# Reading a nanobody's interface with RelE, change by change

A tyrosine on a helix stands out in a binding site built mostly from loops. It belongs to the target, the addiction module toxin RelE from Fusobacterium. All structures and binding effects here are inferred by computation, not observed in experiments.

Target sequence: MEIRYKNKRIRDICENEKKAIKKYNKIIAEKLIFSIEFLKNSKSLKDVADYNNFRLHELKYERKGQFAIDLGKTTGYRLIIEPVTVNKENEIISYESINIVEIMEVSNHYE

Starting nanobody: EVQLVESGGGLVQPGGSLRLSCAASGFTFDEDYYIGWVRRAPGKGEELVARLYIDDGETSYADSVKGRFTISADISKNTAYLQMNSLRVEDTAVYYCAKLAFLGGSNKFLVIYWGQGTLVTVSS

Structure prediction before any mutation:
Amino acid sequence: MEIRYKNKRIRDICENEKKAIKKYNKIIAEKLIFSIEFLKNSKSLKDVADYNNFRLHELKYERKGQFAIDLGKTTGYRLIIEPVTVNKENEIISYESINIVEIMEVSNHYE
Amino acid sequence: EVQLVESGGGLVQPGGSLRLSCAASGFTFDEDYYIGWVRRAPGKGEELVARLYIDDGETSYADSVKGRFTISADISKNTAYLQMNSLRVEDTAVYYCAKLAFLGGSNKFLVIYWGQGTLVTVSS
């Protein structure tokens, strides 16, 4: 699927393993790079939702409309993504119709 | 495992009423989720007939059902409801309960979980 980035900083970290290792550590960086490659190779957000290790889920409050995926079960880090749709006709949509996501950040500050 | 189980469908005459229930398990209604009712009539697409924002109780209805249908929830029973009054033949459809996520950038609703559906038939 198509990957977009909120800003250059997050793009550099997600696309460059050395920068990710420097920002976080080797374990988080490997999980992050795996997650980005998984997203790139997915047909839609349905593939992400079906991968249990990611525990894809919606975020609340000020982050409503964004989703989180786990960067490893024990790390406490998550990749924050925002689904993007170009469908203007339907009021409700399915995971299968979402083939663009924007990477917002990598975070360790919520449950 | 998340489940949404609808009940209360059946055969009713035009002008009649039905109350649909949606029992949720595997998650709890909390103050920041959308629950909705989607219907699929024979040979037609999906229509979001009602949605409820659990947090503040705000509701929205399709124009086709406005004033006749009321969505509600009982958080303590983890159950959502659709009260359908003044039923018409064109309300005949399979009705699904759905857990929704709002996509603020597009003003669309993503269906996170679907129920199994309950058939409502309105005929003489």

Numbering runs sequentially along each chain, without an antibody scheme. Each trial changes the template, the best design so far, and is judged against it.

## Trial 1: L110Q

What happens when a CDR3 leucine becomes polar glutamine?

Prediction: The effect is strongly negative. Binder L110 nestles among target F67, I93, S94, Y95 and I98, whereas the variant cannot be placed reliably. This largely hydrophobic patch probably offers an amide little in return for shedding water.

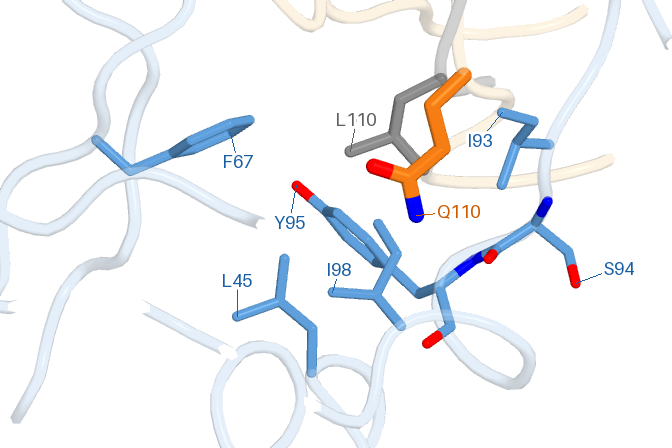
L110Q near target F67, I93, Y95 and I98, with the old side chain gray, the new one orange and the target blue. In every panel, a dashed line is a polar contact in that particular model; a bond that most other predictions lack is treated as absent in the text.

## Trial 2: T28D

How does an added negative charge in CDR1 fare?

Prediction: Little changes. Neither threonine nor aspartate keeps hold of the target here, although binder E46 gains contact with target I92 elsewhere.

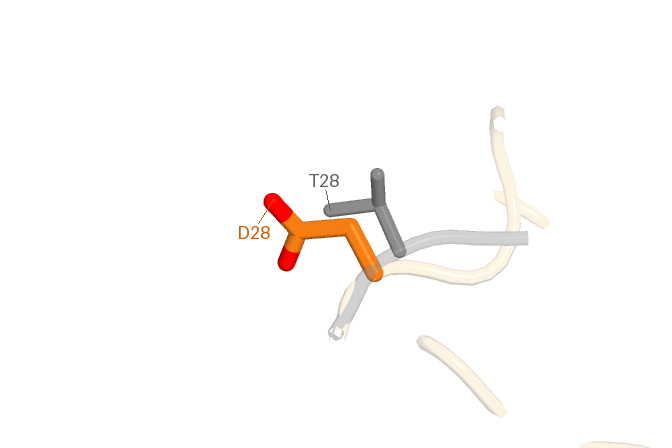
T28D, with no target residue near enough to show.

## Trial 3: Y33E

What if a CDR1 tyrosine becomes glutamate?

Prediction: The effect is about neutral. The ring lies against target E58 and K60, while glutamate forms a salt bridge with K60. With CDR3 contacts also shifting, gains and losses may cancel.

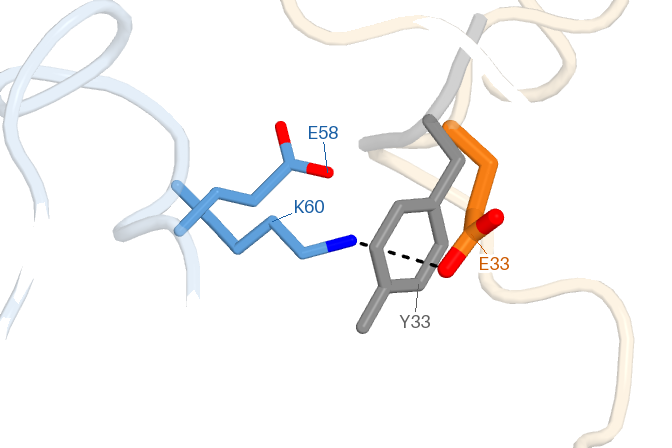
Y33E beside target E58 and K60.

## Trial 4: Y53E

How does the same substitution play out in CDR2?

Prediction: It makes no clear difference. Tyrosine rests on target K64 and hydrogen-bonds to it; glutamate substitutes a salt bridge, apparently an even trade.

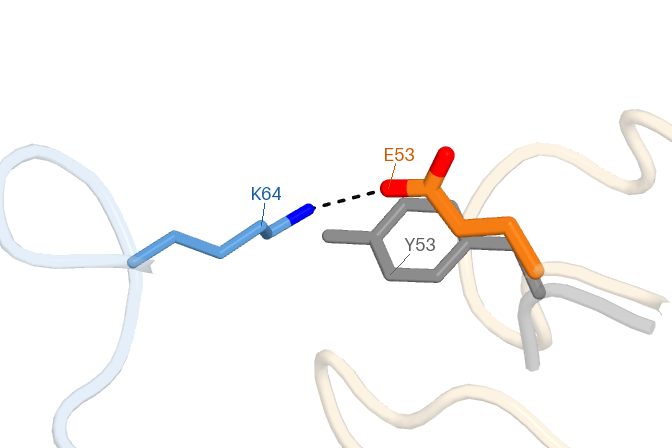
Y53E beside target K64.

## Trial 5: L110W

What does tryptophan do in place of the CDR3 leucine?

Prediction: A large negative effect follows. Leucine's fit around target F67 and Y95 gives way to an uncertain binding arrangement. Together with L110Q, this suggests that the patch selects for size as well as hydrophobicity.

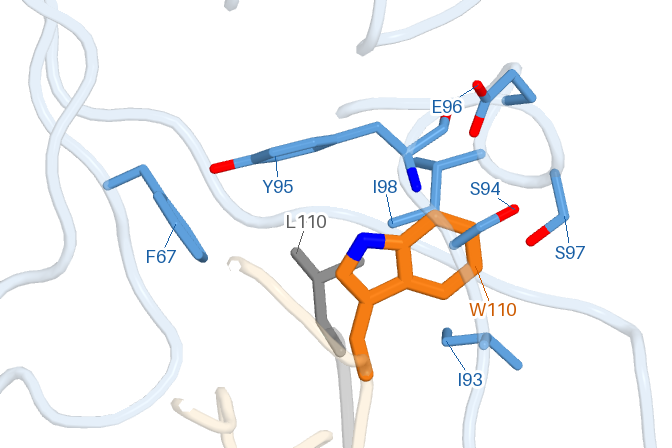
L110W overlaid on the template's pose, near target F67, I93, Y95 and I98.

## Trial 6: Y34E

What if the other CDR1 tyrosine becomes glutamate?

Prediction: The effect is sharply negative. Binder Y34 only grazes target K64, yet the variant yields no dependable complex. That contact does not explain the loss; perhaps the ring supports the nanobody's own loops.

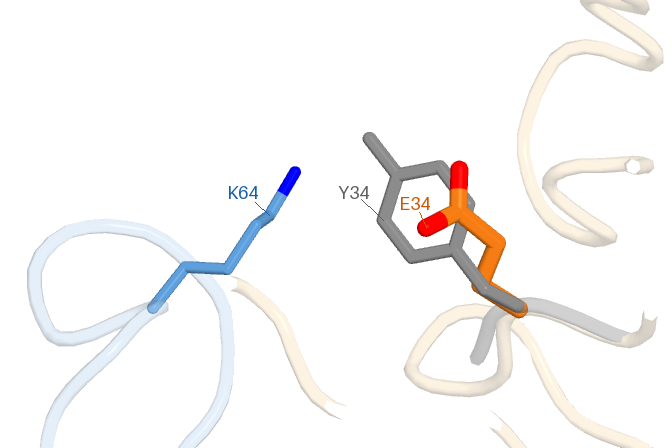
Y34E overlaid on the template's pose, near target K64.

## Trial 7: K108Q

What follows when a CDR3 lysine becomes uncharged glutamine?

Prediction: The effect is positive, and K108Q enters the template. Lysine lies against target N90 and E91, hydrogen-bonding to the N90 backbone. Glutamine keeps that bond, adds others to T85 and the N87 backbone, and rests against K88 and I93. Its amide can both donate and accept hydrogen bonds, which probably suits this loop. Binder S106 also gains contacts with target T85 and K88.

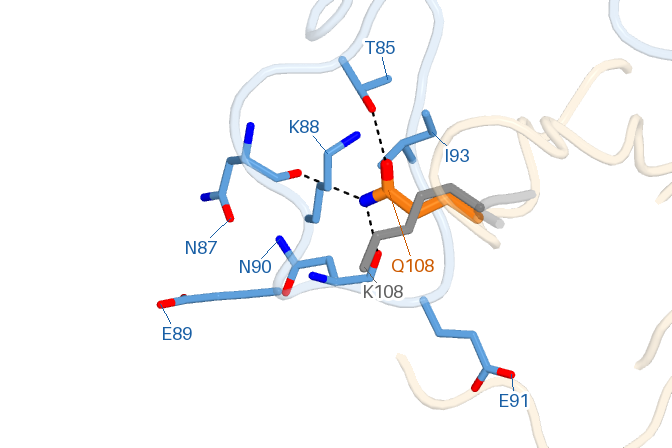
K108Q among target T85, N87, K88, N90, E91 and I93.

## Trial 8: E31W

How does a large aromatic fare in place of a CDR1 glutamate?

Prediction: The design stays about level. Glutamate merely brushes target K60 and tryptophan finds no lasting partner, so little seems to be lost or gained.

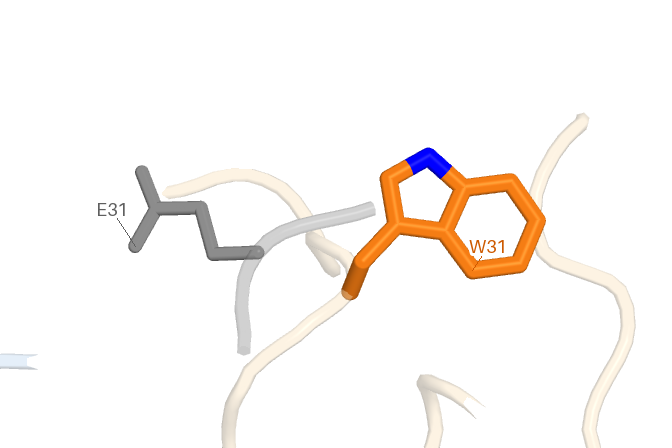
E31W, with the old binder overlaid on the new pose and no target residue in range.

## Trial 9: F109Y

What does adding a hydroxyl to this CDR3 ring do?

Prediction: The effect is essentially neutral. Both residues form backbone-to-backbone hydrogen bonds with target E91 and I93, a pairing that needs no hydroxyl.

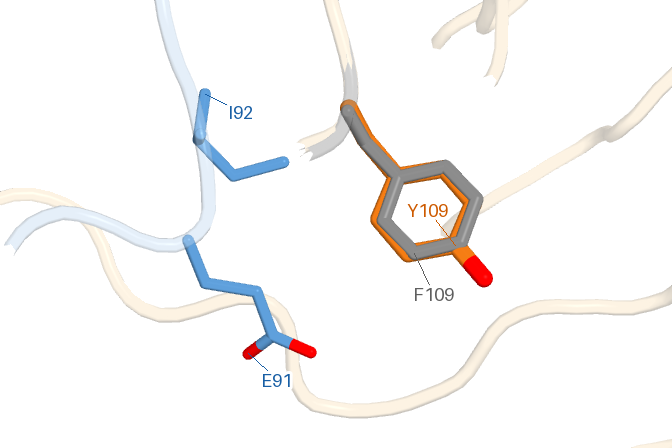
F109Y beside target E91 and I92.

## Trial 10: Q108L

What if the new CDR3 glutamine becomes leucine?

Prediction: This change has a negative effect, so glutamine stays. Leucine fits against target K88, E91 and I93, but the hydrogen bonds to T85, N87 and N90 disappear. Packing alone seems unable to replace them, though contacts lost elsewhere may contribute.

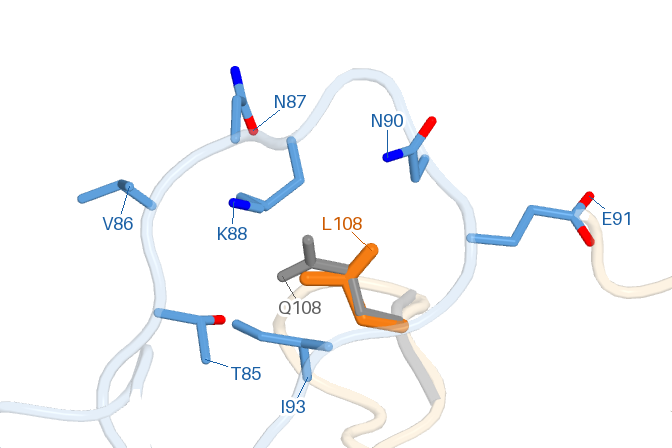
Q108L among target T85, N87, K88, N90, E91 and I93.

## Trial 11: F109I

How does branched isoleucine compare with phenylalanine in CDR3?

Prediction: Its effect is strongly negative. The template pairs with target E91 and I93 through this residue's backbone, but the variant has no trustworthy placement. Since tyrosine is tolerated, an aromatic ring may help hold CDR3 in the shape that pairing requires.

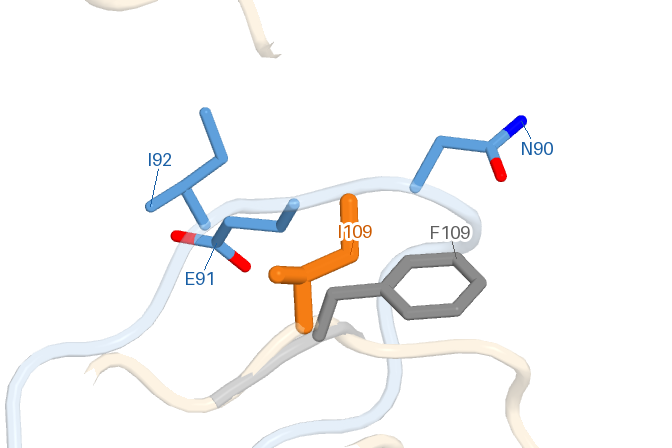
F109I near target N90, E91 and I92.

## Trial 12: Y33F

What happens when this CDR1 tyrosine loses its hydroxyl?

Prediction: There is no appreciable effect. In the current template, binder Y33 only skims target E58, and phenylalanine makes no consistent contact. The hydroxyl appears dispensable.

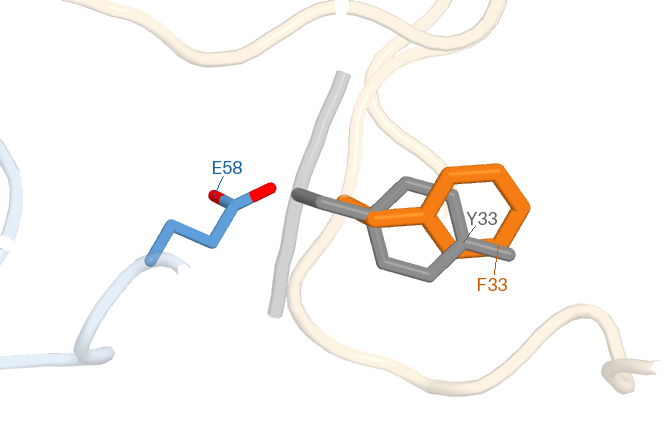
Y33F near target E58.

## Trial 13: G104P

What if a flexible CDR3 glycine becomes proline?

Prediction: A positive effect brings G104P into the template. Glycine has no stable target contact, whereas proline settles against target K64, as binder F102 now does too. Added nonpolar surface along the lysine and a stiffer loop could both help.

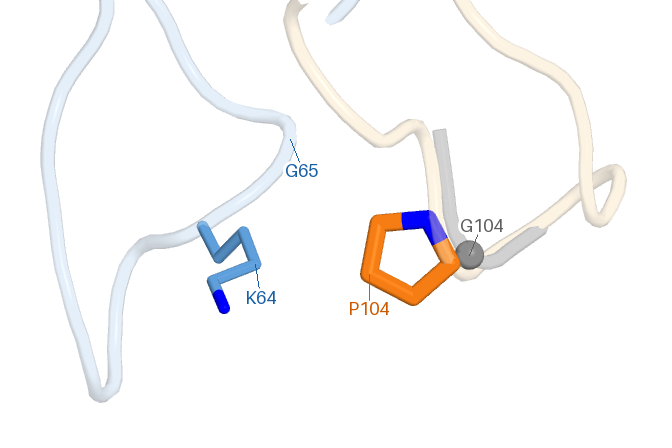
G104P beside target K64 and G65.

## Trial 14: F109Y

How does tyrosine fare now that CDR3 carries that proline?

Prediction: Again the result is about even. The backbone bonds to target E91 and I93 persist, and the template keeps phenylalanine.

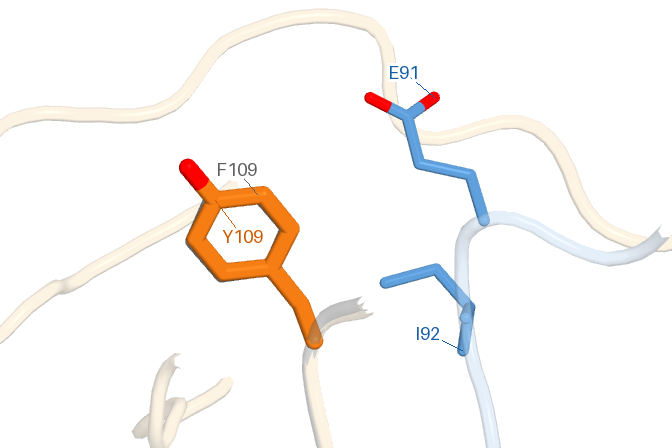
F109Y with target E91 and I92.

## Trial 15: E31P

What does proline do in CDR1?

Prediction: The effect is positive, and E31P is carried forward. A faint contact with target K60 becomes a faint one with Y61, while binder D30 gains packing against K60. Tryptophan also removes the charge here, without benefit, so proline's restraint of the backbone is the likelier explanation.

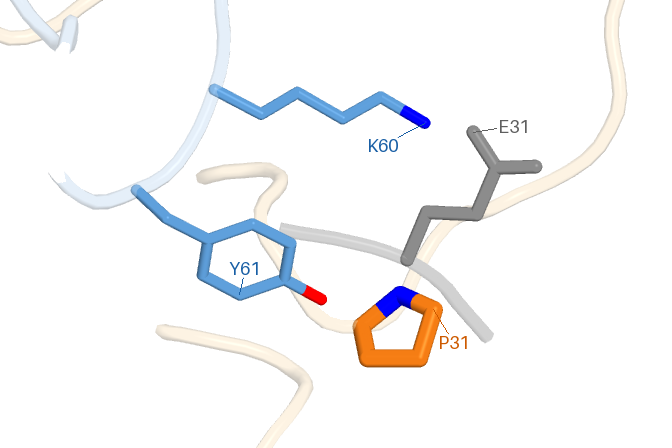
E31P near target K60 and Y61.

## Trial 16: D30Y

What if the neighboring CDR1 aspartate becomes tyrosine?

Prediction: The effect is close to neutral, and aspartate stays. Tyrosine gives up the salt bridge to target K60 but lies against both K60 and Y61, which may compensate.

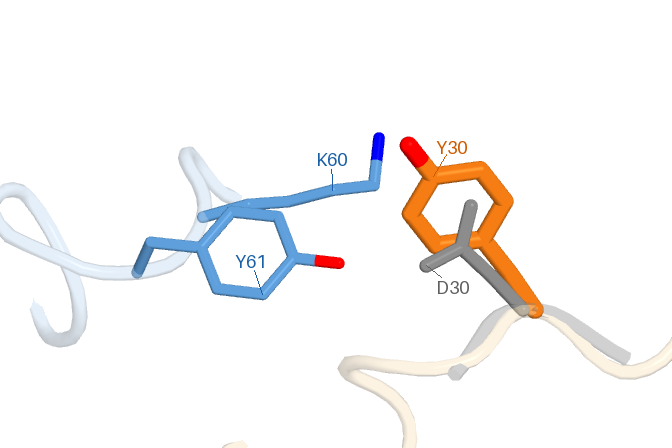
D30Y beside target K60 and Y61.

## The design with E31P/G104P/K108Q

The best design overall carries E31P/G104P/K108Q, and the predicted effect relative to the start is strongly positive.

Final nanobody: EVQLVESGGGLVQPGGSLRLSCAASGFTFDPDYYIGWVRRAPGKGEELVARLYIDDGETSYADSVKGRFTISADISKNTAYLQMNSLRVEDTAVYYCAKLAFLPGSNQFLVIYWGQGTLVTVSS

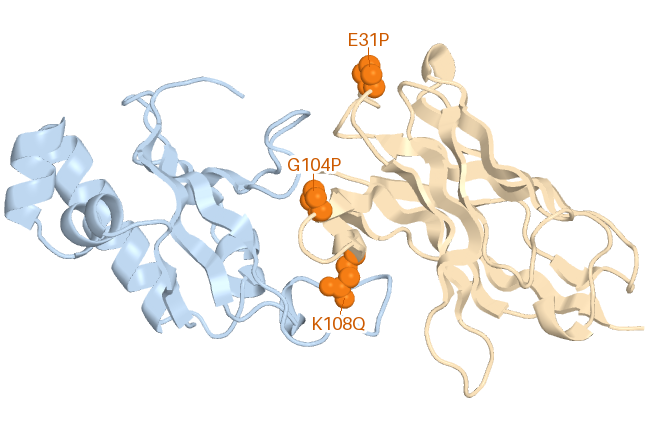
The final complex, with the target pale blue, the binder pale orange and the E31P/G104P/K108Q side chains as orange spheres.

## What RelE wants from a binder

The predictions favor an interface centered on CDR3. Binder F109 and V111 pair with the target backbone at E91 and I93, while binder L110 fills the patch around target F67, Y95 and I98. Position 110 does best with leucine's moderate hydrophobic bulk, 109 with an aromatic ring, and 108 with an amide that can hydrogen-bond to the target's T85–N90 loop. Proline is favored at binder positions 31 and 104.

Around this core, binder D30, D32 and K99 form modelled salt bridges with target K60, K64 and E58, respectively, and framework V38 and L48 cover target I92. Of these, only D30 is varied, and it tolerates tyrosine. Binder positions 28, 33 and 53 also accept the changes tried.

The predictions argue against glutamine or tryptophan at 110, isoleucine at 109, leucine at 108 and glutamate at 34, where tyrosine appears to matter despite hardly meeting the target.